# Substitutions in a minibinder against a DUF6817 domain-containing protein

The target is a DUF6817 domain-containing protein from Actinomycetes, possibly a single domain of it.

Target sequence: MKDREEAERLLISLGAGDVDHPGGDLLGHLRRVAERLDEWGAGPAVRAAGLCHAAYGTDGFDHPLLDLAERPRLAGVIGPEAEALVYLYGGCDRRATYPLLSGSGPVPFRDRFTGAVREPAEGEVRAFLEITAANELDVLAHNPELAALHGPALAALFGAVRDRLSVASWRACRAQLGDINS

Starting binder sequence: MTKKEKRKLLSKMYLGMQRFDTFVGVFKANNDDDDDNEKLDKYADKFMKFIKKMIKELEKDDE

Computed backbone of the complex, before any changes:
């Protein structure tokens, strides 16, 4: 609770409420992602990372709310574990990494900020996928055109990694994405 | 175009870039053909570079 309020004040001060996003604005999107993760039983670090997942930019375009030099600032607000997840999420080169998410072995993540490749701990991969599911379900829930266009491929991706999703998140993916592919 | 209208356009362009990059990643995750995936990456790089240029030009006008 305390960390949540401080994180939201930070996001507001950084202009998250002024950025358009499906369902209204980026701040609203971030809040709904955090709420979904809470409903799924995610721990405090994963919930905080979900709330702040766009802090270092969104996937596909480097337009951050915070400069990477300010990582200690975010870590001071949400804790180092949550901040590391925000970095992992925002730094994920999706085009290089998503094809490698299937299966049970180590996943090589390409860091778009540095170009380096590393294999995060299994818990970090699971947290990444949980946040990804929460994010994508929110986006598609608020944009029927994107849901129709991208839903089937996302359903296939989440099905391929289902063993790394929580029971709650997998059920939510099935319920929402299994009904939109036609 | 008003400054407000330009900001809304820029926000939509940023979101569109994010969704495009994500979809390419998801497509590659579902596709076994390495030659297809390499070709798609080359087109994605060109598209992203082009859109980044457009965004940069629009942001210059706000100075």
């Amino acid at each position: 609770m305390k960390d949540r309020e401080e994180a939201e004040r930070l996001l507001i001060s950084l202009g998250a409420g002024d950025v358009d996003h499906p369902g209204g604005d980026l701040l609203g999107h971030l809040r709904r992602v955090a709420e979904r993760l809470d409903e799924w039983g995610a721990g405090p670090a994963v919930r905080a990372a979900g709330l702040c997942h766009a802090a270092y930019g969104t996937d596909g375009f480097d337009h951050p709310l915070l400069d990477l030099a300010e990582r200690p600032r975010l870590a001071g607000v949400i804790g180092p574990e949550a901040e590391a997840l925000v970095y992992l999420y925002g730094g994920c080169d999706r085009r290089a990494t998503y094809p490698l998410l299937s299966g049970s072995g180590p996943v090589p993540f390409r860091d778009r900020f540095t170009g380096a490749v590393r294999e995060p701990a299994e818990g970090e991969v699971r947290a990444f996928l949980e946040i990804t599911a929460a994010n994508e379900l929110d986006v598609l829930a608020h944009n029927p055109e994107l849901a129709a266009l991208h839903g089937p491929a996302l359903a296939a991706l989440f099905g391929a990694v289902r063993d790394r999703l929580s029971v709650a998140s997998w059920r939510a993916c099935r319920a929402q994405l299994g009904d939109i592919n036609s | 175009m008003t400054k407000k209208e330009k900001r809304k356009l820029l926000s939509k362009m940023y979101l569109g870039m994010q969704r495009f990059d994500t979809f390419v990643g998801v497509f590659k995750a579902n596709n076994d053909d390495d030659d297809d995936n390499e070709k798609l990456d080359k087109y994605a790089d060109k598209f992203m570079k082009f859109i980044k240029k457009m965004i940069k030009e629009l942001e210059k006008d706000d100075e």

All structures and binding outcomes here are computed predictions, and none comes from an experiment.

## Charged contacts of the binder helices

The first candidate carries R19K/D41E/E63Q. Binder Arg19, in helix 1, forms a salt bridge with target Glu136, rests against target Leu146 and lies near the like-charged target Arg94. Binder Asp41, in helix 2, pairs with target Arg95, while binder Glu63 has no stable contact. The result is a predicted loss, and the starting design remains the running best. No reliable binding geometry emerges. Lysine may bridge to Glu136 less well than arginine, but the substitutions cannot be separated here.

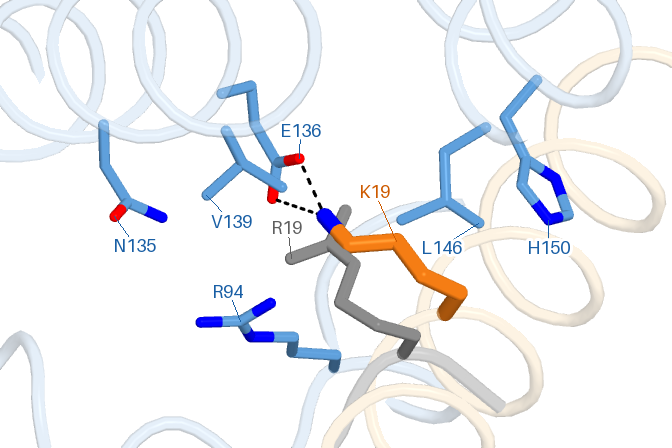
Binder R19K near target Arg94, Glu136 and Leu146, with the old side chain gray, the new one orange and target residues blue. The close-ups each come from a single predicted structure, whose polar contacts are dashed; some don't hold up in repeat predictions, and the text doesn't count them.

K8R alters a helix 1 lysine that only grazes target Asp20. Predicted binding is essentially unchanged, and the substitution is not kept. Arginine does form a salt bridge with Asp20, but an ion pair at the interface edge may barely repay the cost of displacing water.

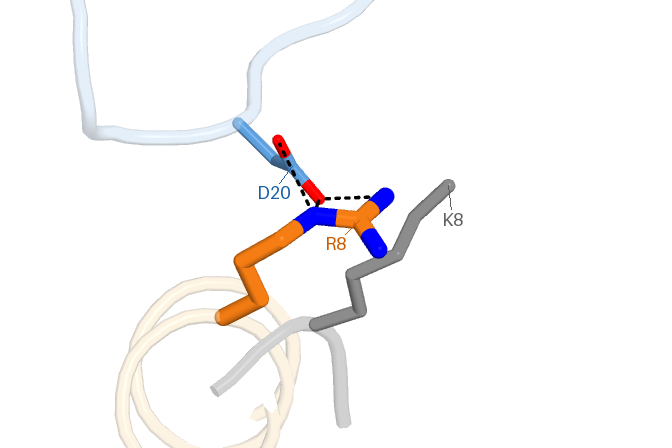
Binder K8R beside target Asp20.

## The end of helix 1 and the region around target Arg95

In F23R/V26N/K52Q, the first two substitutions fall in helix 1. Binder Phe23 lies against target His150, and binder Val26 sits among target Tyr98, Ala153, Leu154 and Leu157; binder Lys52, in helix 2, has no consistent partner. A large predicted loss follows, and the binder cannot be placed with confidence. Polar groups probably suit this largely hydrophobic patch poorly, although no single substitution can be blamed.

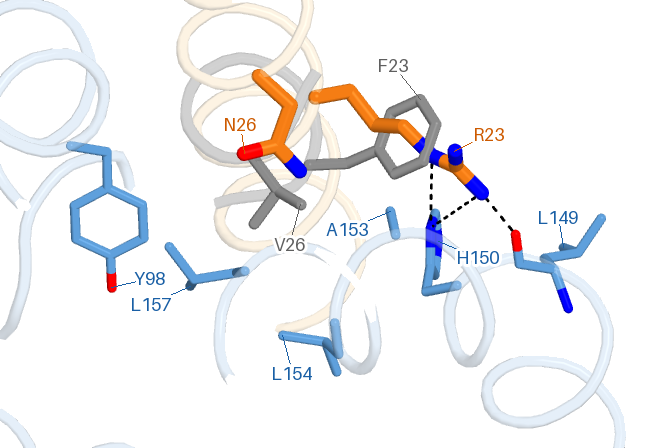
Binder F23R and V26N among target Tyr98, His150, Ala153, Leu154 and Leu157.

N30L replaces a helix 1 asparagine that hydrogen-bonds to the backbone of target Ala153. The prediction is level with the running best, which stays in place. Leucine packs against target Ala153 and Ala156. Elsewhere, binder Gln18 gains a hydrogen bond to target Thr58, and binder Val26 loses touch with target Leu154. The contacts gained and surrendered appear to balance.

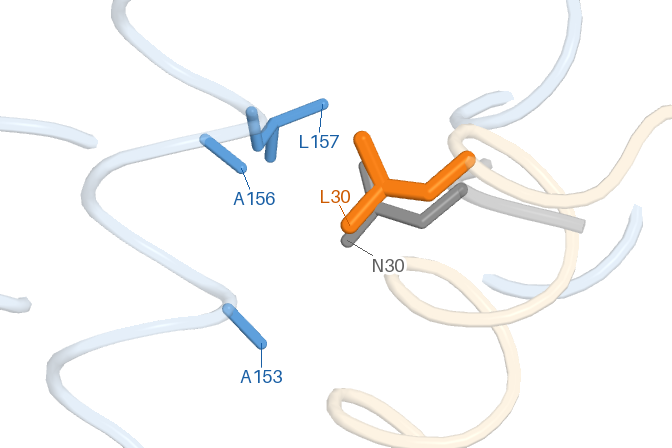
Binder N30L with target Ala153, Ala156 and Leu157.

N30M exchanges the same asparagine, and its bond to target Ala153, for methionine. This candidate shows a predicted loss and has no dependable placement. The missing hydrogen bond is an insufficient explanation, since leucine is tolerated. The longer, more flexible methionine may simply fail to supply compensating packing.

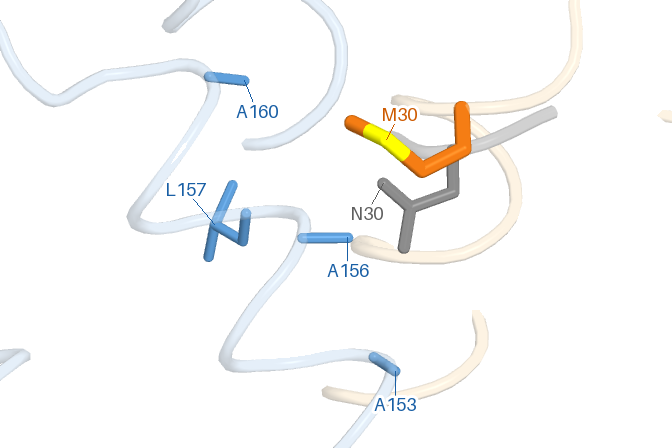
Binder N30M with target Ala153, Ala156, Leu157 and Ala160.

K28A shortens a helix 1 lysine that hydrogen-bonds to the backbone of target Arg95 and leans on target Pro99. The outcome is a predicted loss, with the binding geometry uncertain. Alanine suits helices well, so the likelier cause is that its methyl group cannot replace the lysine's reach and hydrogen bonding.

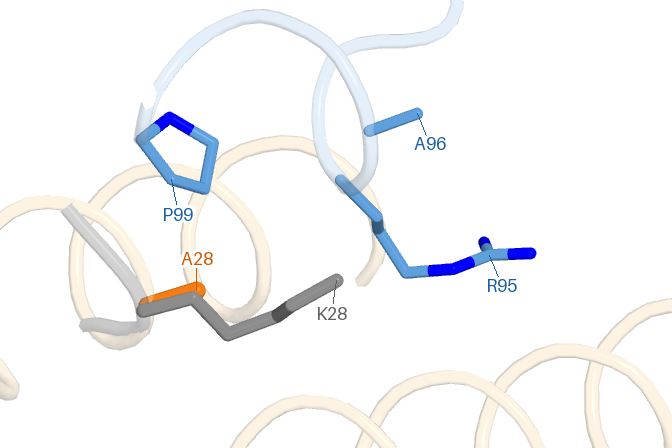
Binder K28A near target Arg95, Ala96 and Pro99.

D41N/D45F/I55V lies entirely in helix 2. Binder Asp41 and Asp45 both form salt bridges with target Arg95, whereas binder Ile55 makes no lasting target contact. The predicted loss is large, and no credible complex is modelled. Removing the negative charges around Arg95 is a plausible cause, though the individual effects, including any on the binder's own fold, are unresolved.

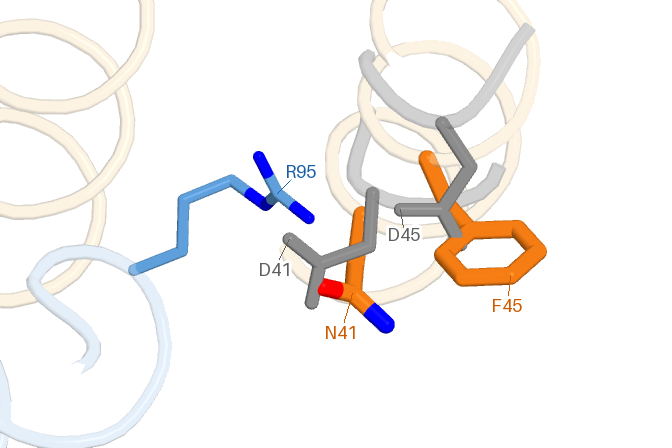
Binder D41N and D45F beside target Arg95.

D41E, now on its own, lengthens the acidic side chain that pairs with target Arg95. Predicted binding holds steady, and the running best keeps aspartate. Glutamate preserves the salt bridge and also packs against Arg95, while binder Tyr14 picks up contact with target Asp62. Either acid seems to serve, which suggests that the first candidate's loss involves R19K or E63Q.

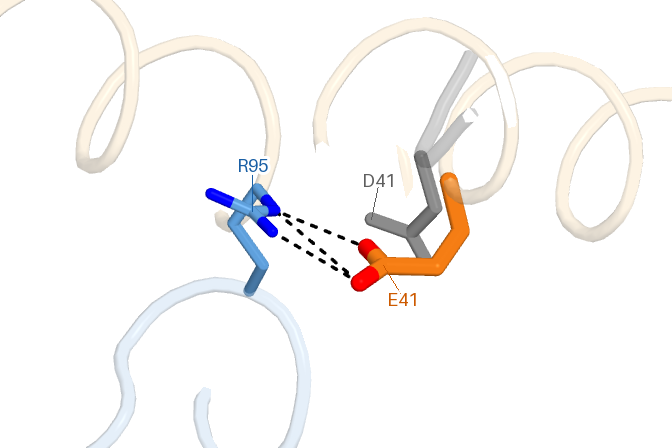
Binder D41E beside target Arg95.

K28P puts proline in place of the lysine that contacts target Pro99 and the backbone of target Arg95. It brings a large predicted loss, leaving the binder's position undetermined. Like alanine, proline cannot reproduce the lysine's side-chain contacts. It also lacks the backbone NH needed for helical hydrogen bonding, which may explain why it fares worse than alanine.

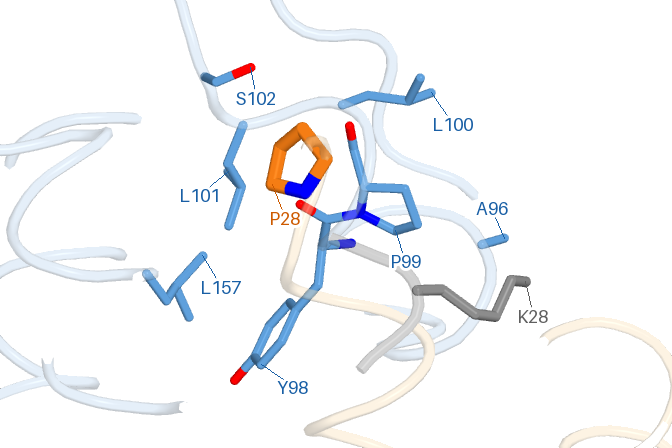
Binder K28P, laid onto the earlier design's pose, near target Ala96, Tyr98 and Pro99.

## Helix 1 along the target loops and neighbouring helices

S11N/M17D/R19Y changes the middle of helix 1. Binder Ser11 brushes target Val19 and Asp20, binder Met17 lightly touches target Gly60, and binder Arg19 engages target Glu136 and Leu146. A loss is predicted, without a trustworthy arrangement of the chains. Tyrosine cannot keep the salt bridge to Glu136, and the new aspartate lies near an acidic target loop, but neither explanation is tested separately.

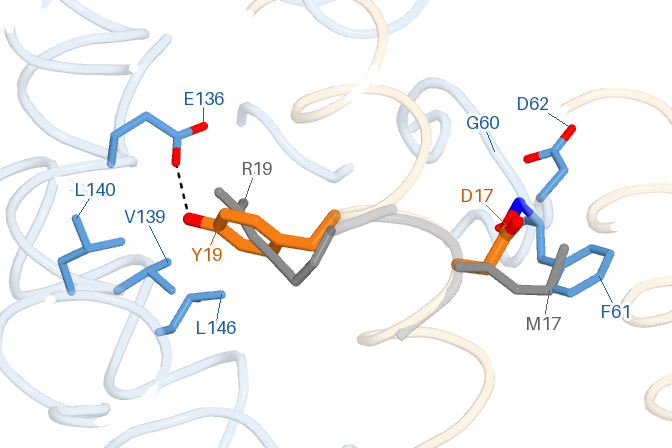
Binder M17D and R19Y near target Gly60, Asp62, Glu136 and Leu146.

L15F enlarges a helix 1 leucine that rests on target Pro22. It yields a predicted gain and becomes the running best, so later candidates carry Phe15. The ring keeps the Pro22 contact and also reaches target Leu146. It probably fills the nonpolar space between a target loop and a target helix more completely than leucine does.

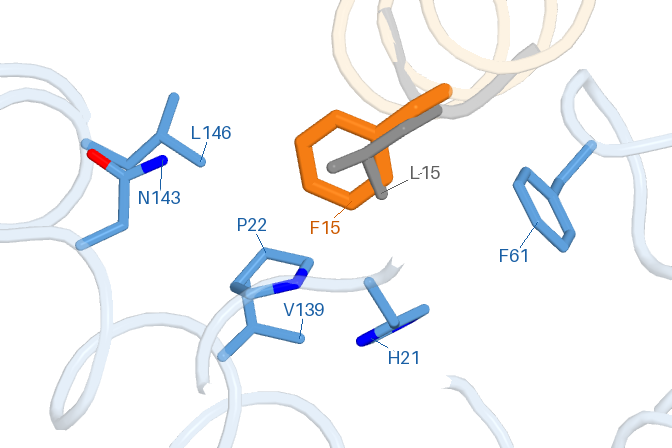
Binder L15F among target His21, Pro22, Phe61, Val139 and Leu146.

S11H replaces a serine that, in this background, only skims target Val19, Asp20 and Phe61. Neither a gain nor a loss is predicted, and serine stays. Histidine settles against Val19, and binder Phe23 gains contact with target Leu154, but binder Arg19 no longer packs against target Leu146. These small shifts may offset one another.

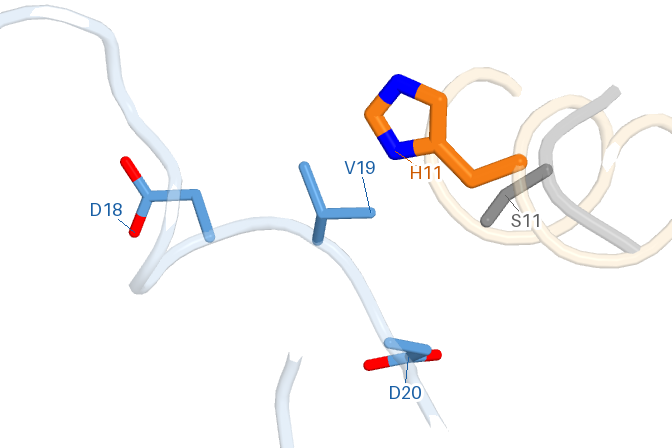
Binder S11H beside target Asp18, Val19 and Asp20.

Y14Q/F15R/R19N alters a cluster on helix 1. Binder Tyr14 lies along target Phe61, Asp62 and His63, binder Phe15 spans target Pro22 and Leu146, and binder Arg19 pairs with target Glu136. The candidate suffers a large predicted loss and finds no well-defined position on the target. Losing both aromatic rings along with the salt bridge is the likely reason, though their shares are unknown.

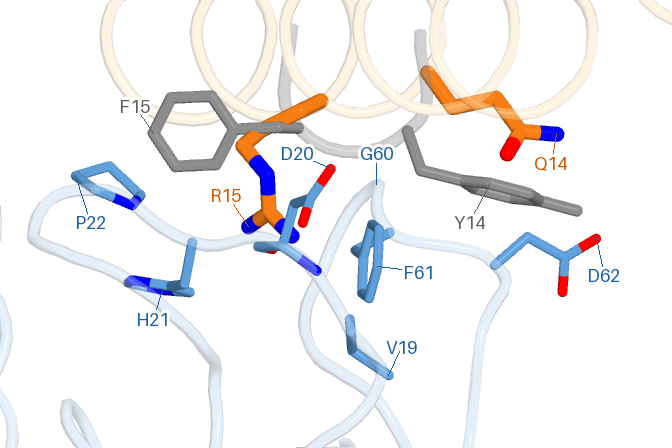
Binder Y14Q and F15R near target His21, Pro22, Phe61 and Asp62.

N30L returns, now alongside Phe15, again replacing the asparagine bonded to the backbone of target Ala153. Predicted binding is about the same, so the binder retains Asn30. As before, leucine contacts target Ala153 and Ala156 while binder Val26 parts from target Leu154. This time binder Asp21 gains a hydrogen bond to the backbone of target Gly60. The exchange again looks even.

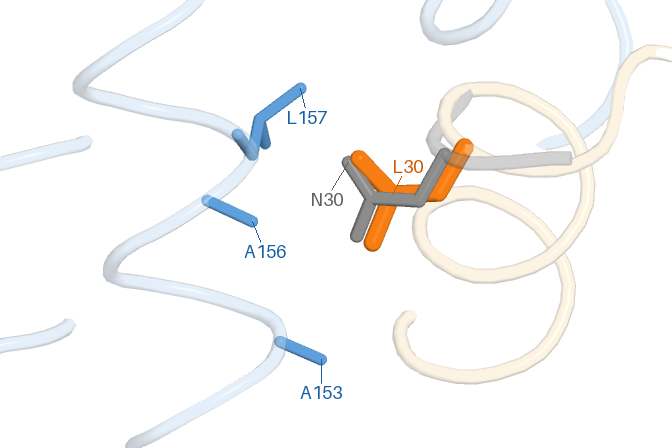
Binder N30L in the Phe15 background, with target Ala153, Ala156 and Leu157.

Y14I/F15Q/R19K revisits binder Tyr14 on the target's Phe61 loop, binder Phe15 between target Pro22 and Leu146, and binder Arg19 opposite target Glu136. The prediction is a large loss, with no secure binding mode. Keeping a hydrophobic residue at position 14 and a positive charge at 19 is not enough in this combination. Side-chain shape or the nonpolar ring at 15 may be what is missing.

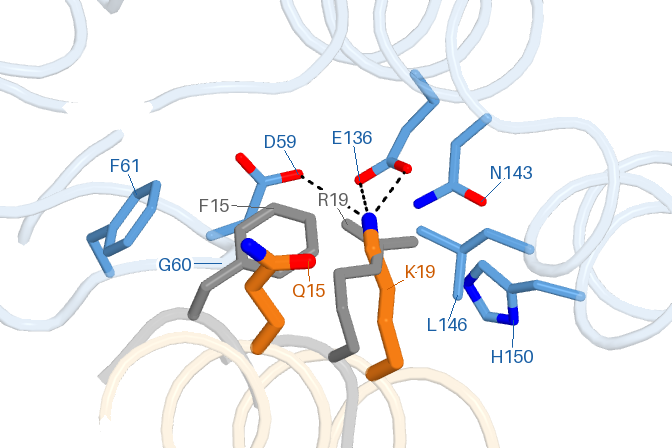
Binder F15Q and R19K near target Phe61, Glu136, Asn143 and Leu146.

## The polar patch around target Asp59 and Arg94

S11H/D21N/D41E spans both helices. Binder Ser11 makes glancing contact with target Val19, Asp20 and Phe61, and binder Asp41 pairs with target Arg95. Binder Asp21 touches target Gly60 and forms a salt bridge with Arg95, but also sits close to the like-charged target Asp59. The candidate gives a large predicted gain, and all three substitutions pass into the running best.

Binder Asn21 now packs against and hydrogen-bonds to both target Asp59 and Arg95. Binder His11 contacts target Val19 and bonds to the backbone of target Asp20, while binder Glu41 lies against Arg95 and keeps its salt bridge. A neutral amide at 21 plausibly relieves repulsion while engaging both charged neighbours. S11H and D41E each changed little alone, which fits this reading, but D21N is not tested alone and the gain may depend on the combination.

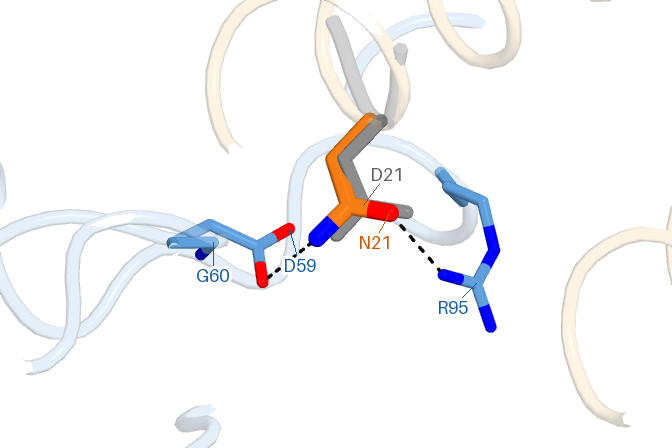
Binder D21N with target Asp59, Gly60 and Arg95.

Q18D introduces an acid where a helix 1 glutamine rests against target Gly60 and Phe61. A gain is predicted, and the substitution is carried forward. Aspartate keeps the Phe61 contact, hydrogen-bonds to target Thr58 and forms a salt bridge with target Arg94. Binder Asn21 also adds a bond to the backbone of target Asp59. The new charge probably helps by complementing Arg94, which has the positive binder Arg19 close by.

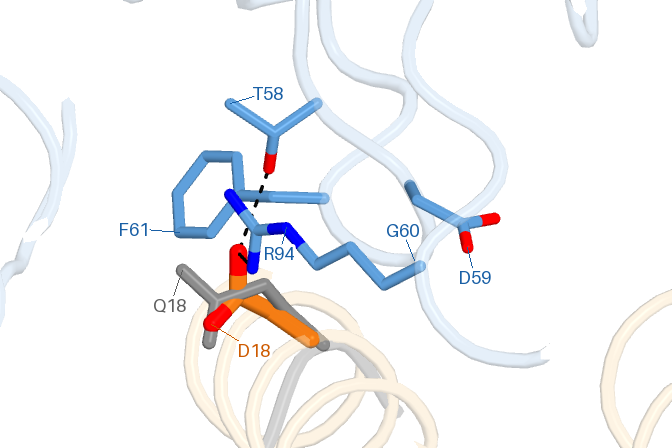
Binder Q18D with target Thr58, Gly60, Phe61 and Arg94.

## The interface as a whole

The best design overall carries S11H/L15F/Q18D/D21N/D41E. It shows a large predicted gain over the start, and its interface is modelled with confidence.

Final binder sequence: MTKKEKRKLLHKMYFGMDRFNTFVGVFKANNDDDDDNEKLEKYADKFMKFIKKMIKELEKDDE

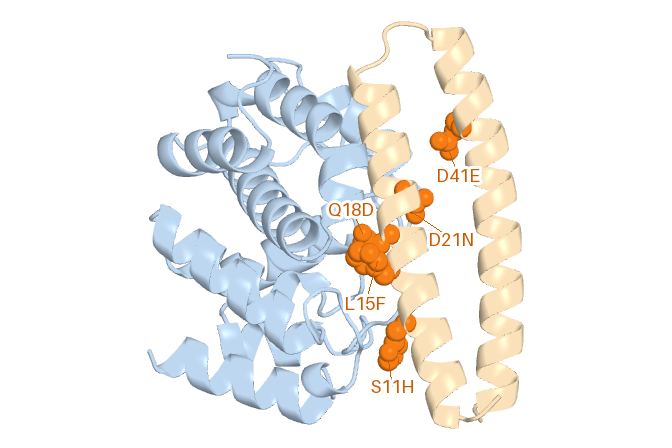
The final complex, with the target pale blue, the binder pale orange and the side chains that differ from the start as orange spheres.

The predictions favor a binder helix with nonpolar contacts on either side of a polar centre. On one side, aromatic binder Tyr14 covers the target's Phe61 loop, and binder Phe15 outperforms leucine between target Pro22 and Leu146. On the other, binder Phe23 and Val26 meet the target surface formed by Tyr98, His150, Ala153, Leu154 and Leu157. Candidates that put polar residues into either group show large predicted losses, although each changes several positions at once.

In the centre, the predictions favor carefully placed charge: an acid at binder position 18 for target Arg94, and acids at 41 and 45 for target Arg95, with aspartate or glutamate acceptable at 41. A neutral amide at 21, beside target Asp59, is favored in company with binder His11 and Glu41. Binder Lys28 appears worth keeping, as does binder Arg19, though the latter is only ever replaced in combination.

The predictions disfavor alanine and especially proline at binder position 28, methionine at 30, and the combination that strips the helix 2 acids facing target Arg95. Extra peripheral contacts from binder Arg8, His11 or Leu30 bring no clear predicted gain on their own.